# Reshaping a helical minibinder against a cupin domain

The target is a cupin 2 domain-containing protein from Alteromonadales.

Target sequence: MKVNNLFNPLPTLGDDEHFQTLLKNENVHIERIVSLGHSTADGQWYDQVQDEWVVLLTGAATLAFAEGKTVDMKAGDHIHLPAGCKHKVASTTEKEHSVWLAVHFPPST

Its site combines strands with acidic loops. Target F19 lies in a strand, near E31, E52 and H104; one loop carries D15, D16 and E17, and another runs from Q44 through Y46 and D47 to V49.

The binder is an 86-residue helical miniprotein that faces this site mainly with helices 2 and 3 and the loop that follows.

Starting sequence: DRAERLMEEEVERFFRENGIDDPEDRAIIRDLFRKLLKKYRRERDREALEDEIENLMNQARRMLRRPELYESLERAFYRLVDELLR

In silico complex, binder last:
Amino acid sequence: MKVNNLFNPLPTLGDDEHFQTLLKNENVHIERIVSLGHSTADGQWYDQVQDEWVVLLTGAATLAFAEGKTVDMKAGDHIHLPAGCKHKVASTTEKEHSVWLAVHFPPST
Amino acid sequence: DRAERLMEEEVERFFRENGIDDPEDRAIIRDLFRKLLKKYRRERDREALEDEIENLMNQARRMLRRPELYESLERAFYRLVDELLR
């Protein structure tokens, strides 16, 4: 059994957010996401077949939805993104790393 | 150049083998391949490229609503890395 830390080490960041699988099985996929000023490219949307629950652990971000709504998130905020909900990361802060913990699971029947 | 040609060849093979005609799906997939090529141009280390493949597959799961394609897409990324490093 090994203890790991979501804040150390942080990845070397390129042009995009960094996604790391922490745990994946038949029922759940858990990821760490790290950004530093990144946003989803113009014209691109996330559109997923599974539900996602995601929490912002550090940093700050704004999510945008296809219907035009935006949501501001700060550290400690979490949100449920149902399967098929088109969304994107409109912005993340450049002042510090934004670290997210995301959980993907099958949508409810 | 050689790297871009190899990437384009793998992309076209992937589209043909999987019957991918939807322009939005094609654009997402091509963009992921371009990201892998961009990583190759900065780092020609196999371990670094294989780590990038995992990152790109996580992006694909968020952008491409074709879960039946994920295994073949991952294999196509590994094939391209093999060709690039040859």
């Amino acid at each position: 059994m090994k203890v790991n830390n979501l804040f150390n080490p942080l990845p070397t960041l390129g042009d995009d957010e960094h996604f790391q699988t922490l745990l994946k099985n038949e029922n759940v996929h858990i990821e760490r996401i790290v950004s530093l000023g990144h946003s989803t490219a113009d014209g691109q949307w996330y559109d997923q077949v599974q539900d996602e629950w995601v929490v912002l652990l550090t940093g700050a971000a704004t999510l945008a939805f296809a219907e035009g709504k935006t949501v501001d998130m700060k550290a400690g905020d979490h949100i449920h993104l149902p399967a098929g909900c088109k969304h994107k990361v409109a912005s993340t802060t450049e002042k510090e790393h934004s670290v997210w913990l995301a959980v993907h699971f099958p949508p409810s029947t | 150049d050689r790297a871009e040609r190899l990437m384009e060849e793998e992309v076209e093979r992937f589209f043909r083998e999987n019957g991918i005609d939807d322009p939005e799906d094609r654009a997402i997939i091509r963009d992921l391949f371009r990201k892998l090529l961009k990583k190759y141009r900065r780092e020609r280390d196999r371990e670094a490229l294989e780590d990038e493949i995992e990152n790109l597959m996580n992006q694909a799961r968020r952008m491409l609503r074709r879960p039946e394609l994920y295994e073949s897409l991952e294999r196509a990324f590994y094939r391209l890395v093999d060709e690039l490093l040859r």

All structures and binding outcomes here are computational predictions, not measurements. Each step makes substitutions in the binder and is compared with the reference, the best design up to that point.

## 1. K35->Y/E54->A

With K35->Y/E54->A in place, the binder is predicted to bind much worse. In the reference, K35 on helix 2 forms a salt bridge with target D16, and E54 on helix 3 hydrogen-bonds to the backbone of target T21. Tyrosine lacks the charge and alanine the polar group. The variant cannot be placed reliably, so the costs are hard to separate, and both substitutions are dropped.

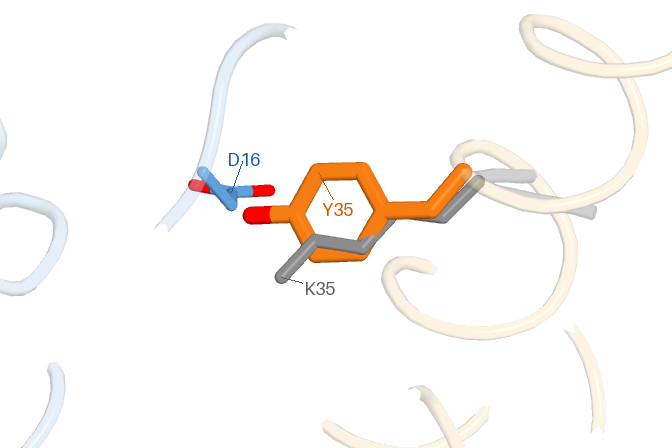
K35->Y beside target D16, with the old side chain gray, the new one orange and target residues blue. These views use one predicted model apiece and draw its polar contacts as dashes; the text follows the consensus of the predictions, so the two can differ.

## 2. D31->A/R62->L

For the D31->A/R62->L variant, we'd expect binding to be far weaker than the reference's. Binder D31 hydrogen-bonds to target Q44. R62, on helix 3, lies against target F19, Y46 and Q48, pairs with the carboxylates of E31 and E52, and hydrogen-bonds to Q48 and H104. Leucine offers only hydrocarbon, probably leaving those acids without a partner, though D31->A may contribute. No dependable pose emerges, and the reference stands.

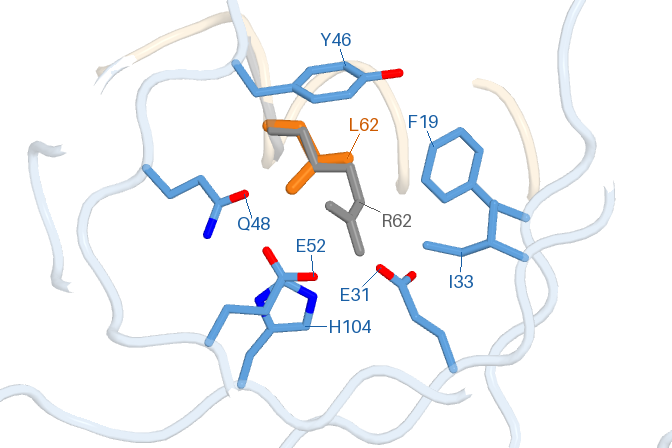
R62->L among target F19, E31, Y46, Q48, E52 and H104.

## 3. K38->F/Q59->V/R65->H

Under K38->F/Q59->V/R65->H, predicted affinity goes down. Binder K38 pairs with target D15, and Q59 rests on target F19. R65, in the loop after helix 3, lies along target D47 and V49, bridging to the D47 carboxylate and hydrogen-bonding to the Q48 backbone. Phenylalanine and a mostly neutral histidine would forfeit these salt bridges, a plausible cause, but the binding mode is uncertain. Nothing is kept.

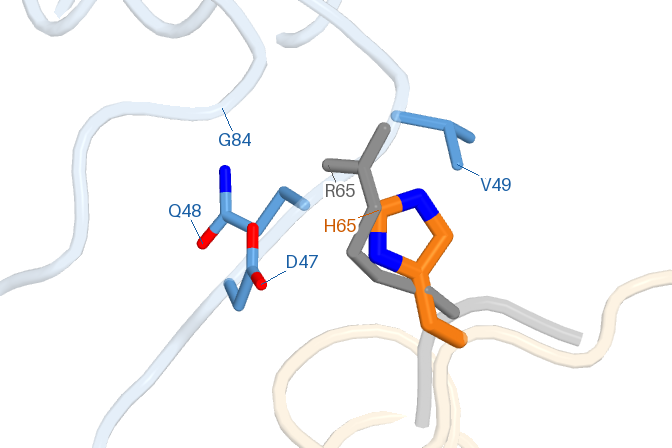
R65->H beside target D47, Q48 and V49.

## 4. K38->R/R65->E

Following K38->R/R65->E, the binder is expected to bind less tightly. Arginine preserves the positive charge facing target D15, whereas glutamate at binder position 65 would put an acid beside target D47. That repulsion is the likelier culprit, although there is no trustworthy pose to check. The starting design remains the reference.

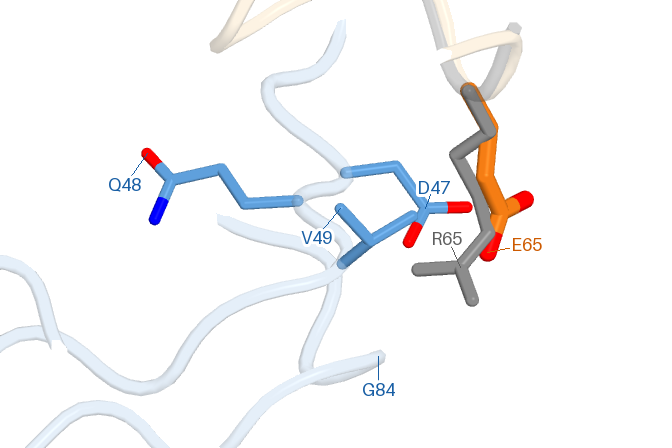
R65->E beside target D47, Q48 and V49.

## 5. K35->R/E54->R/R65->Q

With K35->R/E54->R/R65->Q in place, predicted binding is much worse. R35 could still pair with target D16, but Q65 cannot form a salt bridge with target D47, and R54 reverses the charge beside the target T21 backbone. With the complex poorly defined, either change could be responsible. The set is discarded.

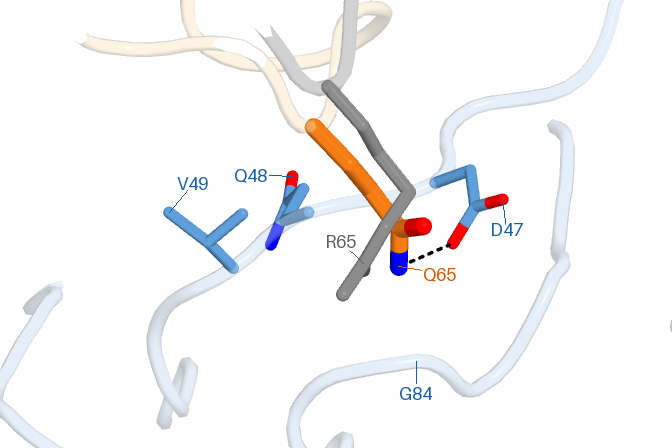
R65->Q beside target D47, Q48 and V49.

## 6. E52->F/Q59->L

For the E52->F/Q59->L variant, we'd expect stronger binding than the reference's. On helix 3, glutamine 59 lies against target F19; leucine reaches both F19 and Y46, a good match for two aromatic rings. Binder E52 has no stable contact, and F52 only grazes target D16, though removing an acid near that acidic loop may help. Binder N55 also gains packing on target F19 and a hydrogen bond to the E17 backbone. The pair shares the credit and enters the new reference.

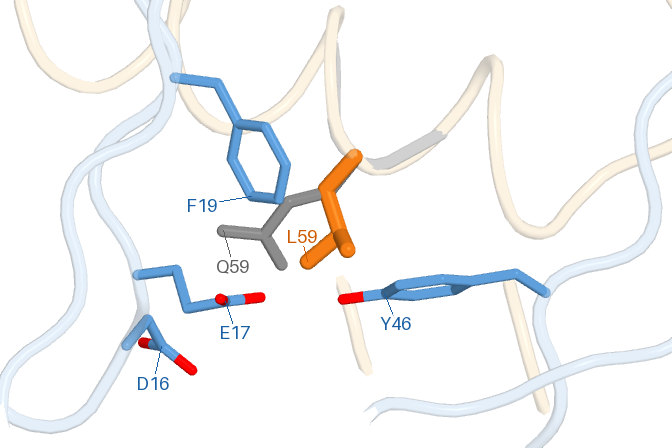
Q59->L with target D16, E17, F19 and Y46.

## 7. K35->R/N58->M/R61->Q

Under K35->R/N58->M/R61->Q, predicted affinity holds steady. R35 keeps the salt bridge to target D16 and adds a hydrogen bond to Q44. On helix 3, M58 exchanges asparagine's hydrogen bonds to target T21 and the F19 backbone for broader packing across F19, H29 and E31. Q61 removes a positive charge near target K24 but makes little contact, and binder E54 loses its backbone hydrogen bond. Gains and losses seem to cancel, so the reference stays.

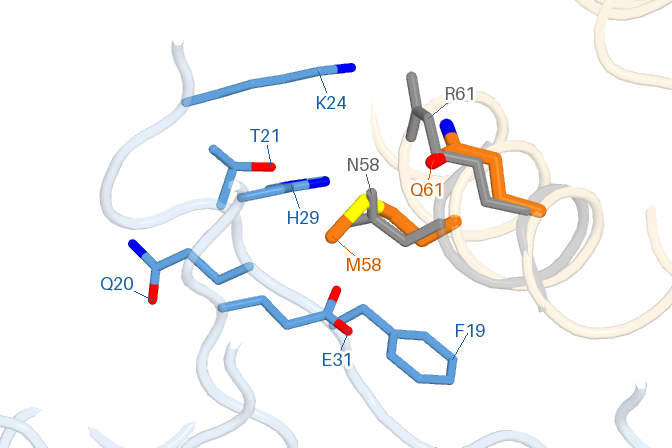
N58->M/R61->Q with target F19, T21, K24, H29 and E31.

## 8. A27->G/N58->L/R61->E

Following A27->G/N58->L/R61->E, the binder should bind about as tightly as the reference, by prediction. Position 27 on helix 2 makes no lasting contact with either side chain. L58 gives up asparagine's hydrogen bonds and sits on target F19 and Q20. E61 might have paired with target K24 but only brushes it, and binder E54 again lets go of target T21. Packing appears able to stand in for hydrogen bonding at 58. None of these is adopted here.

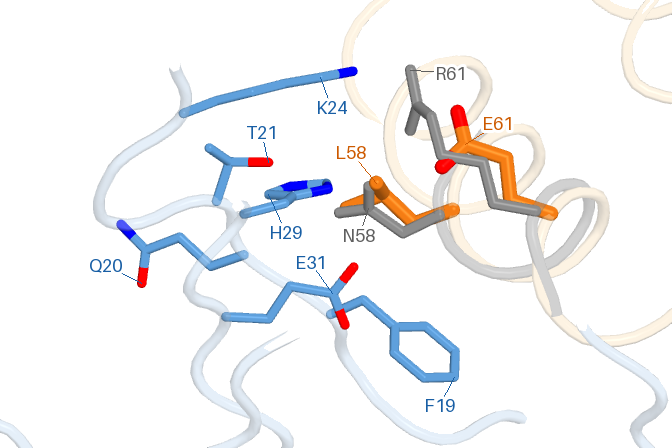
N58->L/R61->E with target F19, Q20, T21, K24 and H29.

## 9. K35->R/N58->L/M63->L

With K35->R/N58->L/M63->L in place, the binder is predicted to bind better. R35 retains the bridge to target D16, L58 covers target F19 and Q20, and L63 occupies methionine's place against target Q44 and Y46. Binder F52 now packs on target D16, while E54 loses its bond to target T21, and R62 loses its bond to H104 and its packing on Q48.

The less flexible leucines may suit the aromatic patch. R35 and L58 have each appeared in neutral steps, which makes L63 a candidate, but no variant isolates it. All three go into the reference.

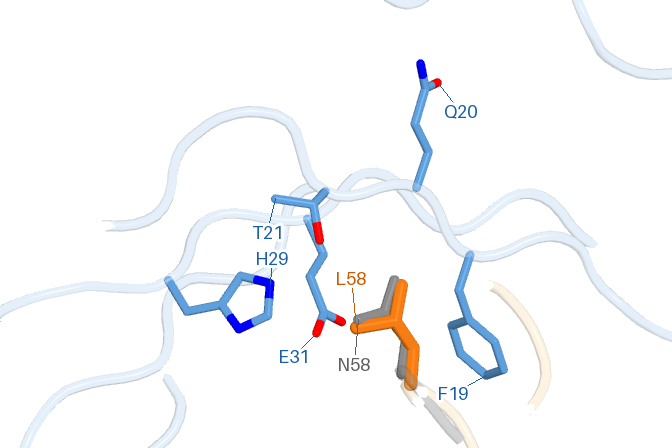
N58->L with target F19, Q20, T21, H29 and E31.

## 10. R42->T/L59->V

For the R42->T/L59->V variant, we'd expect weaker binding than the reference's. Binder R42, on helix 2, forms a salt bridge with target D15, which threonine loses. The shorter V59 still touches target F19 but no longer reaches Y46. Binder N55 also loses its bond to the target E17 backbone, and small gains elsewhere apparently fail to compensate. Lost charge and lost reach could both matter; R42 and L59 stay.

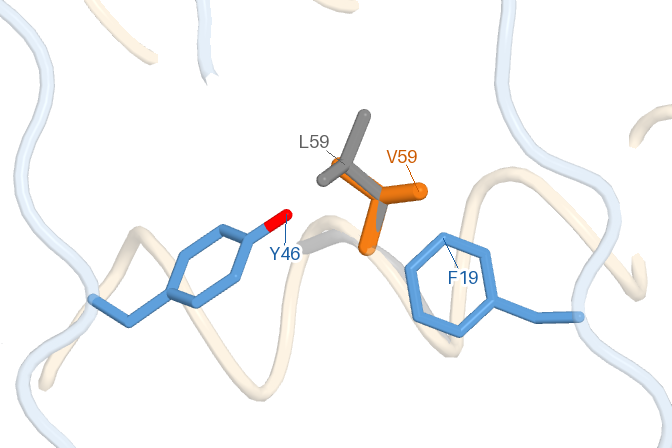
L59->V beside target F19 and Y46.

## 11. K38->H/L58->Q/L63->A

Under K38->H/L58->Q/L63->A, predicted affinity drops sharply. H38 still touches target D15, but through a hydrogen bond rather than a salt bridge. Q58 keeps target F19 and loses Q20, while A63 is too small to do more than skim target W45 and Y46. Even the unchanged binder L59 comes off target F19, suggesting that the hydrophobic patch loosens as a unit. The variant is set aside.

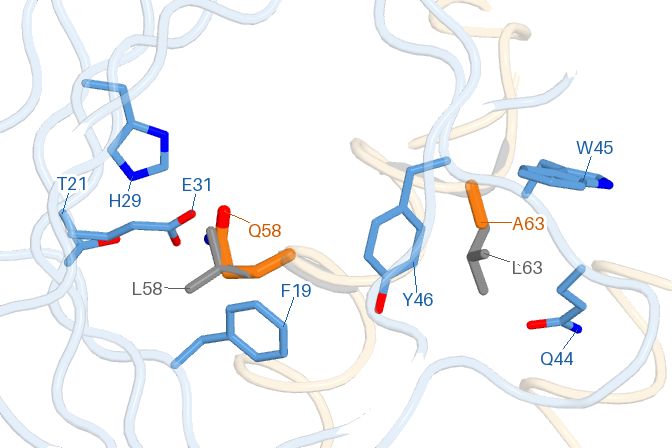
L58->Q/L63->A with target F19, Q44, W45 and Y46.

## 12. R41->E/E43->N/P67->V

Following R41->E/E43->N/P67->V, the binder is expected to bind more tightly. Positions 41 and 43, in helix 2 and the next loop, have no persistent target contact before or after. At 67, in helix 4, valine packs on target V49 just as proline does. The contacts don't explain the gain; an effect on the binder's own conformation is possible. This variant becomes the reference.

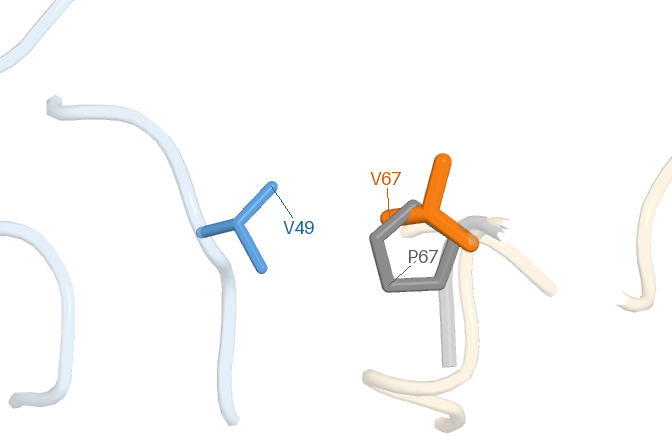
P67->V against target V49.

## 13. R62->P/L63->M/R65->W

With R62->P/L63->M/R65->W in place, predicted binding is far worse, and the complex has no well-defined arrangement. Proline removes the charge facing target E31 and E52 and may distort helix 3 where its backbone hydrogen-bonds to that of target D47. Tryptophan cannot replace R65's salt bridge to D47. Methionine has been accommodated at 63 before, so the arginine losses are the likelier causes. Nothing carries forward.

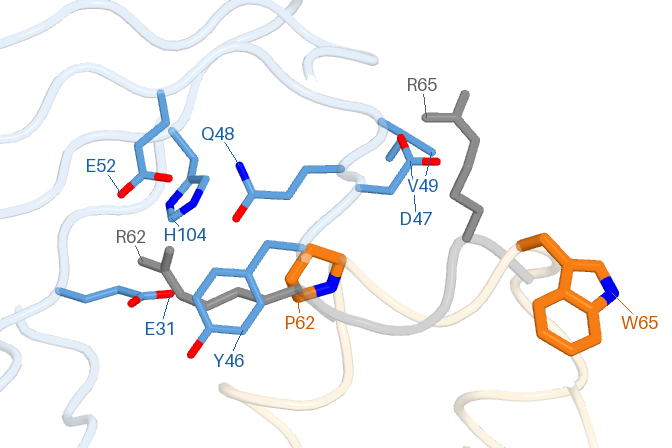
R62->P/R65->W laid onto the reference's pose, with target E31, Y46, D47, V49 and E52.

## 14. R35->K/L59->G/R62->Q

For the R35->K/L59->G/R62->Q variant, we'd expect binding far weaker than the reference's. Lysine at 35 has already paired with target D16. Glycine, however, strips away the side chain covering target F19 and Y46 and tends to destabilize helices, while Q62 is shorter than arginine and cannot balance target E31 and E52. Either could explain why no convincing pose is found. The reference holds.

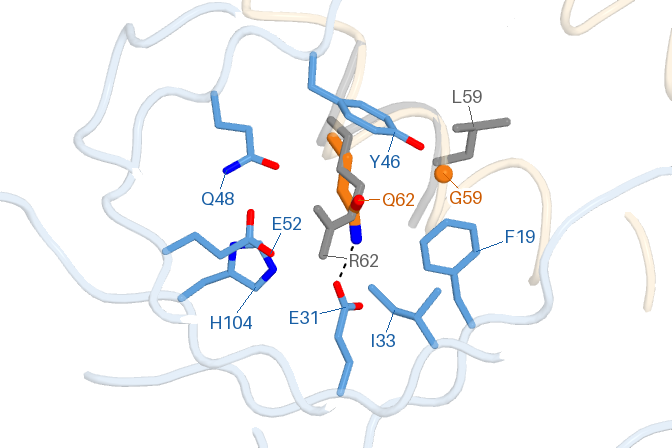
L59->G/R62->Q with target F19, E31, Y46, Q48 and E52.

## 15. R61->E/E71->P

Under R61->E/E71->P, predicted affinity is essentially unchanged. Binder R61 sits near the like-charged target K24, but glutamate ends up near target E31, apparently trading one repulsion for another. Position 71 in helix 4 stays clear of the target either way. Neither substitution is retained.

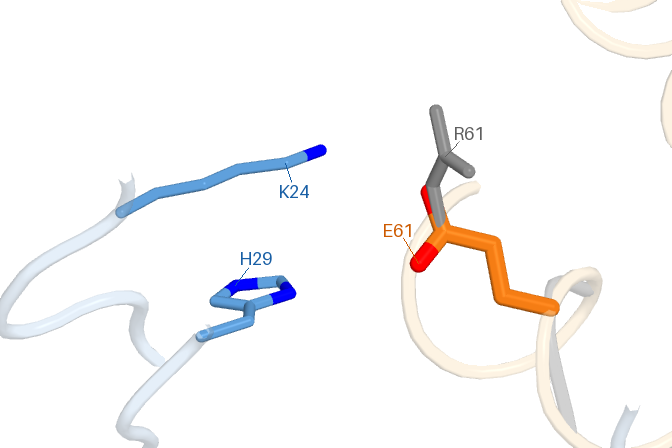
R61->E near target K24 and H29.

## 16. N55->L/R62->F/R65->F

Following N55->L/R62->F/R65->F, the binder is predicted to bind much less tightly. Binder N55 packs on target H18 and F19 while hydrogen-bonding to the backbones of E17 and F19, bonds leucine cannot make. The phenylalanines offer bulk but no charge for target E31, E52 and D47. The docking is unreliable, but hydrophobic surface seems a poor exchange for these polar contacts, and the set is dropped.

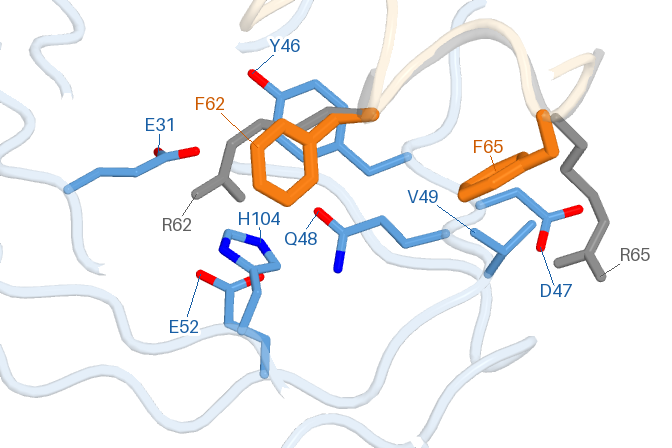
R62->F/R65->F laid onto the reference's pose, with target E31, Y46, D47, V49 and E52.

## 17. D21->R/R42->K

With D21->R/R42->K in place, the binder is predicted to bind about the same. Binder position 21 lies in a loop and makes no regular target contact as either residue. K42 preserves the salt bridge to target D15, suggesting that either basic side chain serves here. The reference is unchanged.

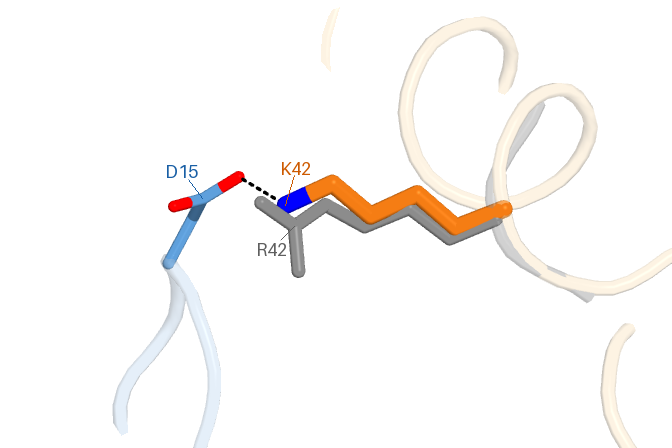
R42->K beside target D15.

## 18. K38->R/R62->Q/R65->K

For the K38->R/R62->Q/R65->K variant, we'd expect binding to be far weaker than the reference's. R38 and K65 conserve the charges facing target D15 and D47, whereas Q62 removes the partner of target E31 and E52. That points to position 62, though lysine may also fail to reproduce R65's packing and backbone hydrogen bond. No pose is secure enough to tell, and the variant is not kept.

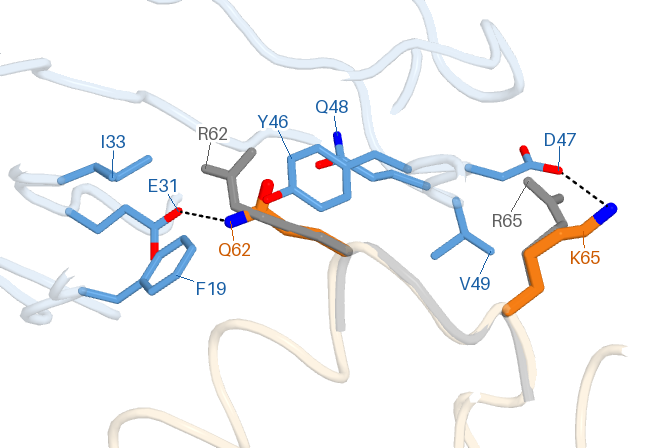
R62->Q/R65->K with target F19, E31, Y46, D47, Q48 and V49.

## The best design and what the target wants

The best design comes from step 12 and carries K35->R/R41->E/E43->N/E52->F/N58->L/Q59->L/M63->L/P67->V. It is predicted to bind far better than the start, with a confidently modelled interface.

Final sequence: DRAERLMEEEVERFFRENGIDDPEDRAIIRDLFRRLLKKYERNRDREALEDFIENLMLLARRLLRRVELYESLERAFYRLVDELLR

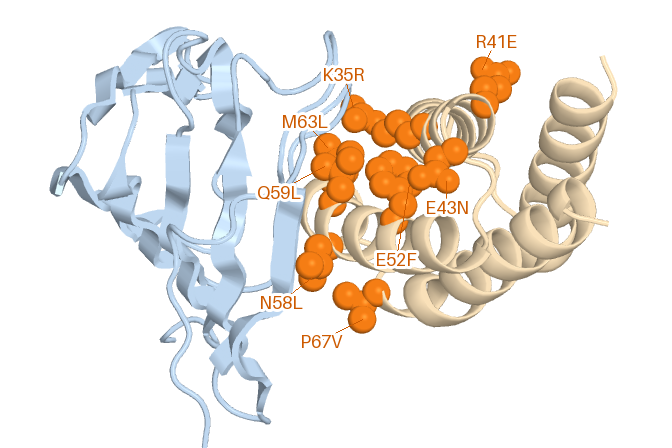
The final complex, with the target pale blue, the binder pale orange and side chains that differ from the start as orange spheres.

The predictions favor arginine at binder position 62, facing target E31 and E52, and at 65, along target D47 and V49. Every variant replacing either fares worse, and every one lacking R62 much worse, although other substitutions always accompany them.

Beside these arginines, they favor leucines at 58, 59 and 63 over target F19 and Y46, with N55 bonding to the target backbone. At the edges, the best design sets F52 on target D16, V67 on V49 and D31 against Q44. Helix 2 should present positive charge to target D15 and D16: lysine or arginine at 35 and 42, and lysine at 38. Position 61 appears permissive.

The changes to avoid, on these predictions, are shrinking the side chains at 59 and 63, placing an acid opposite target D47, and trading the basic residues or N55 for hydrophobic bulk.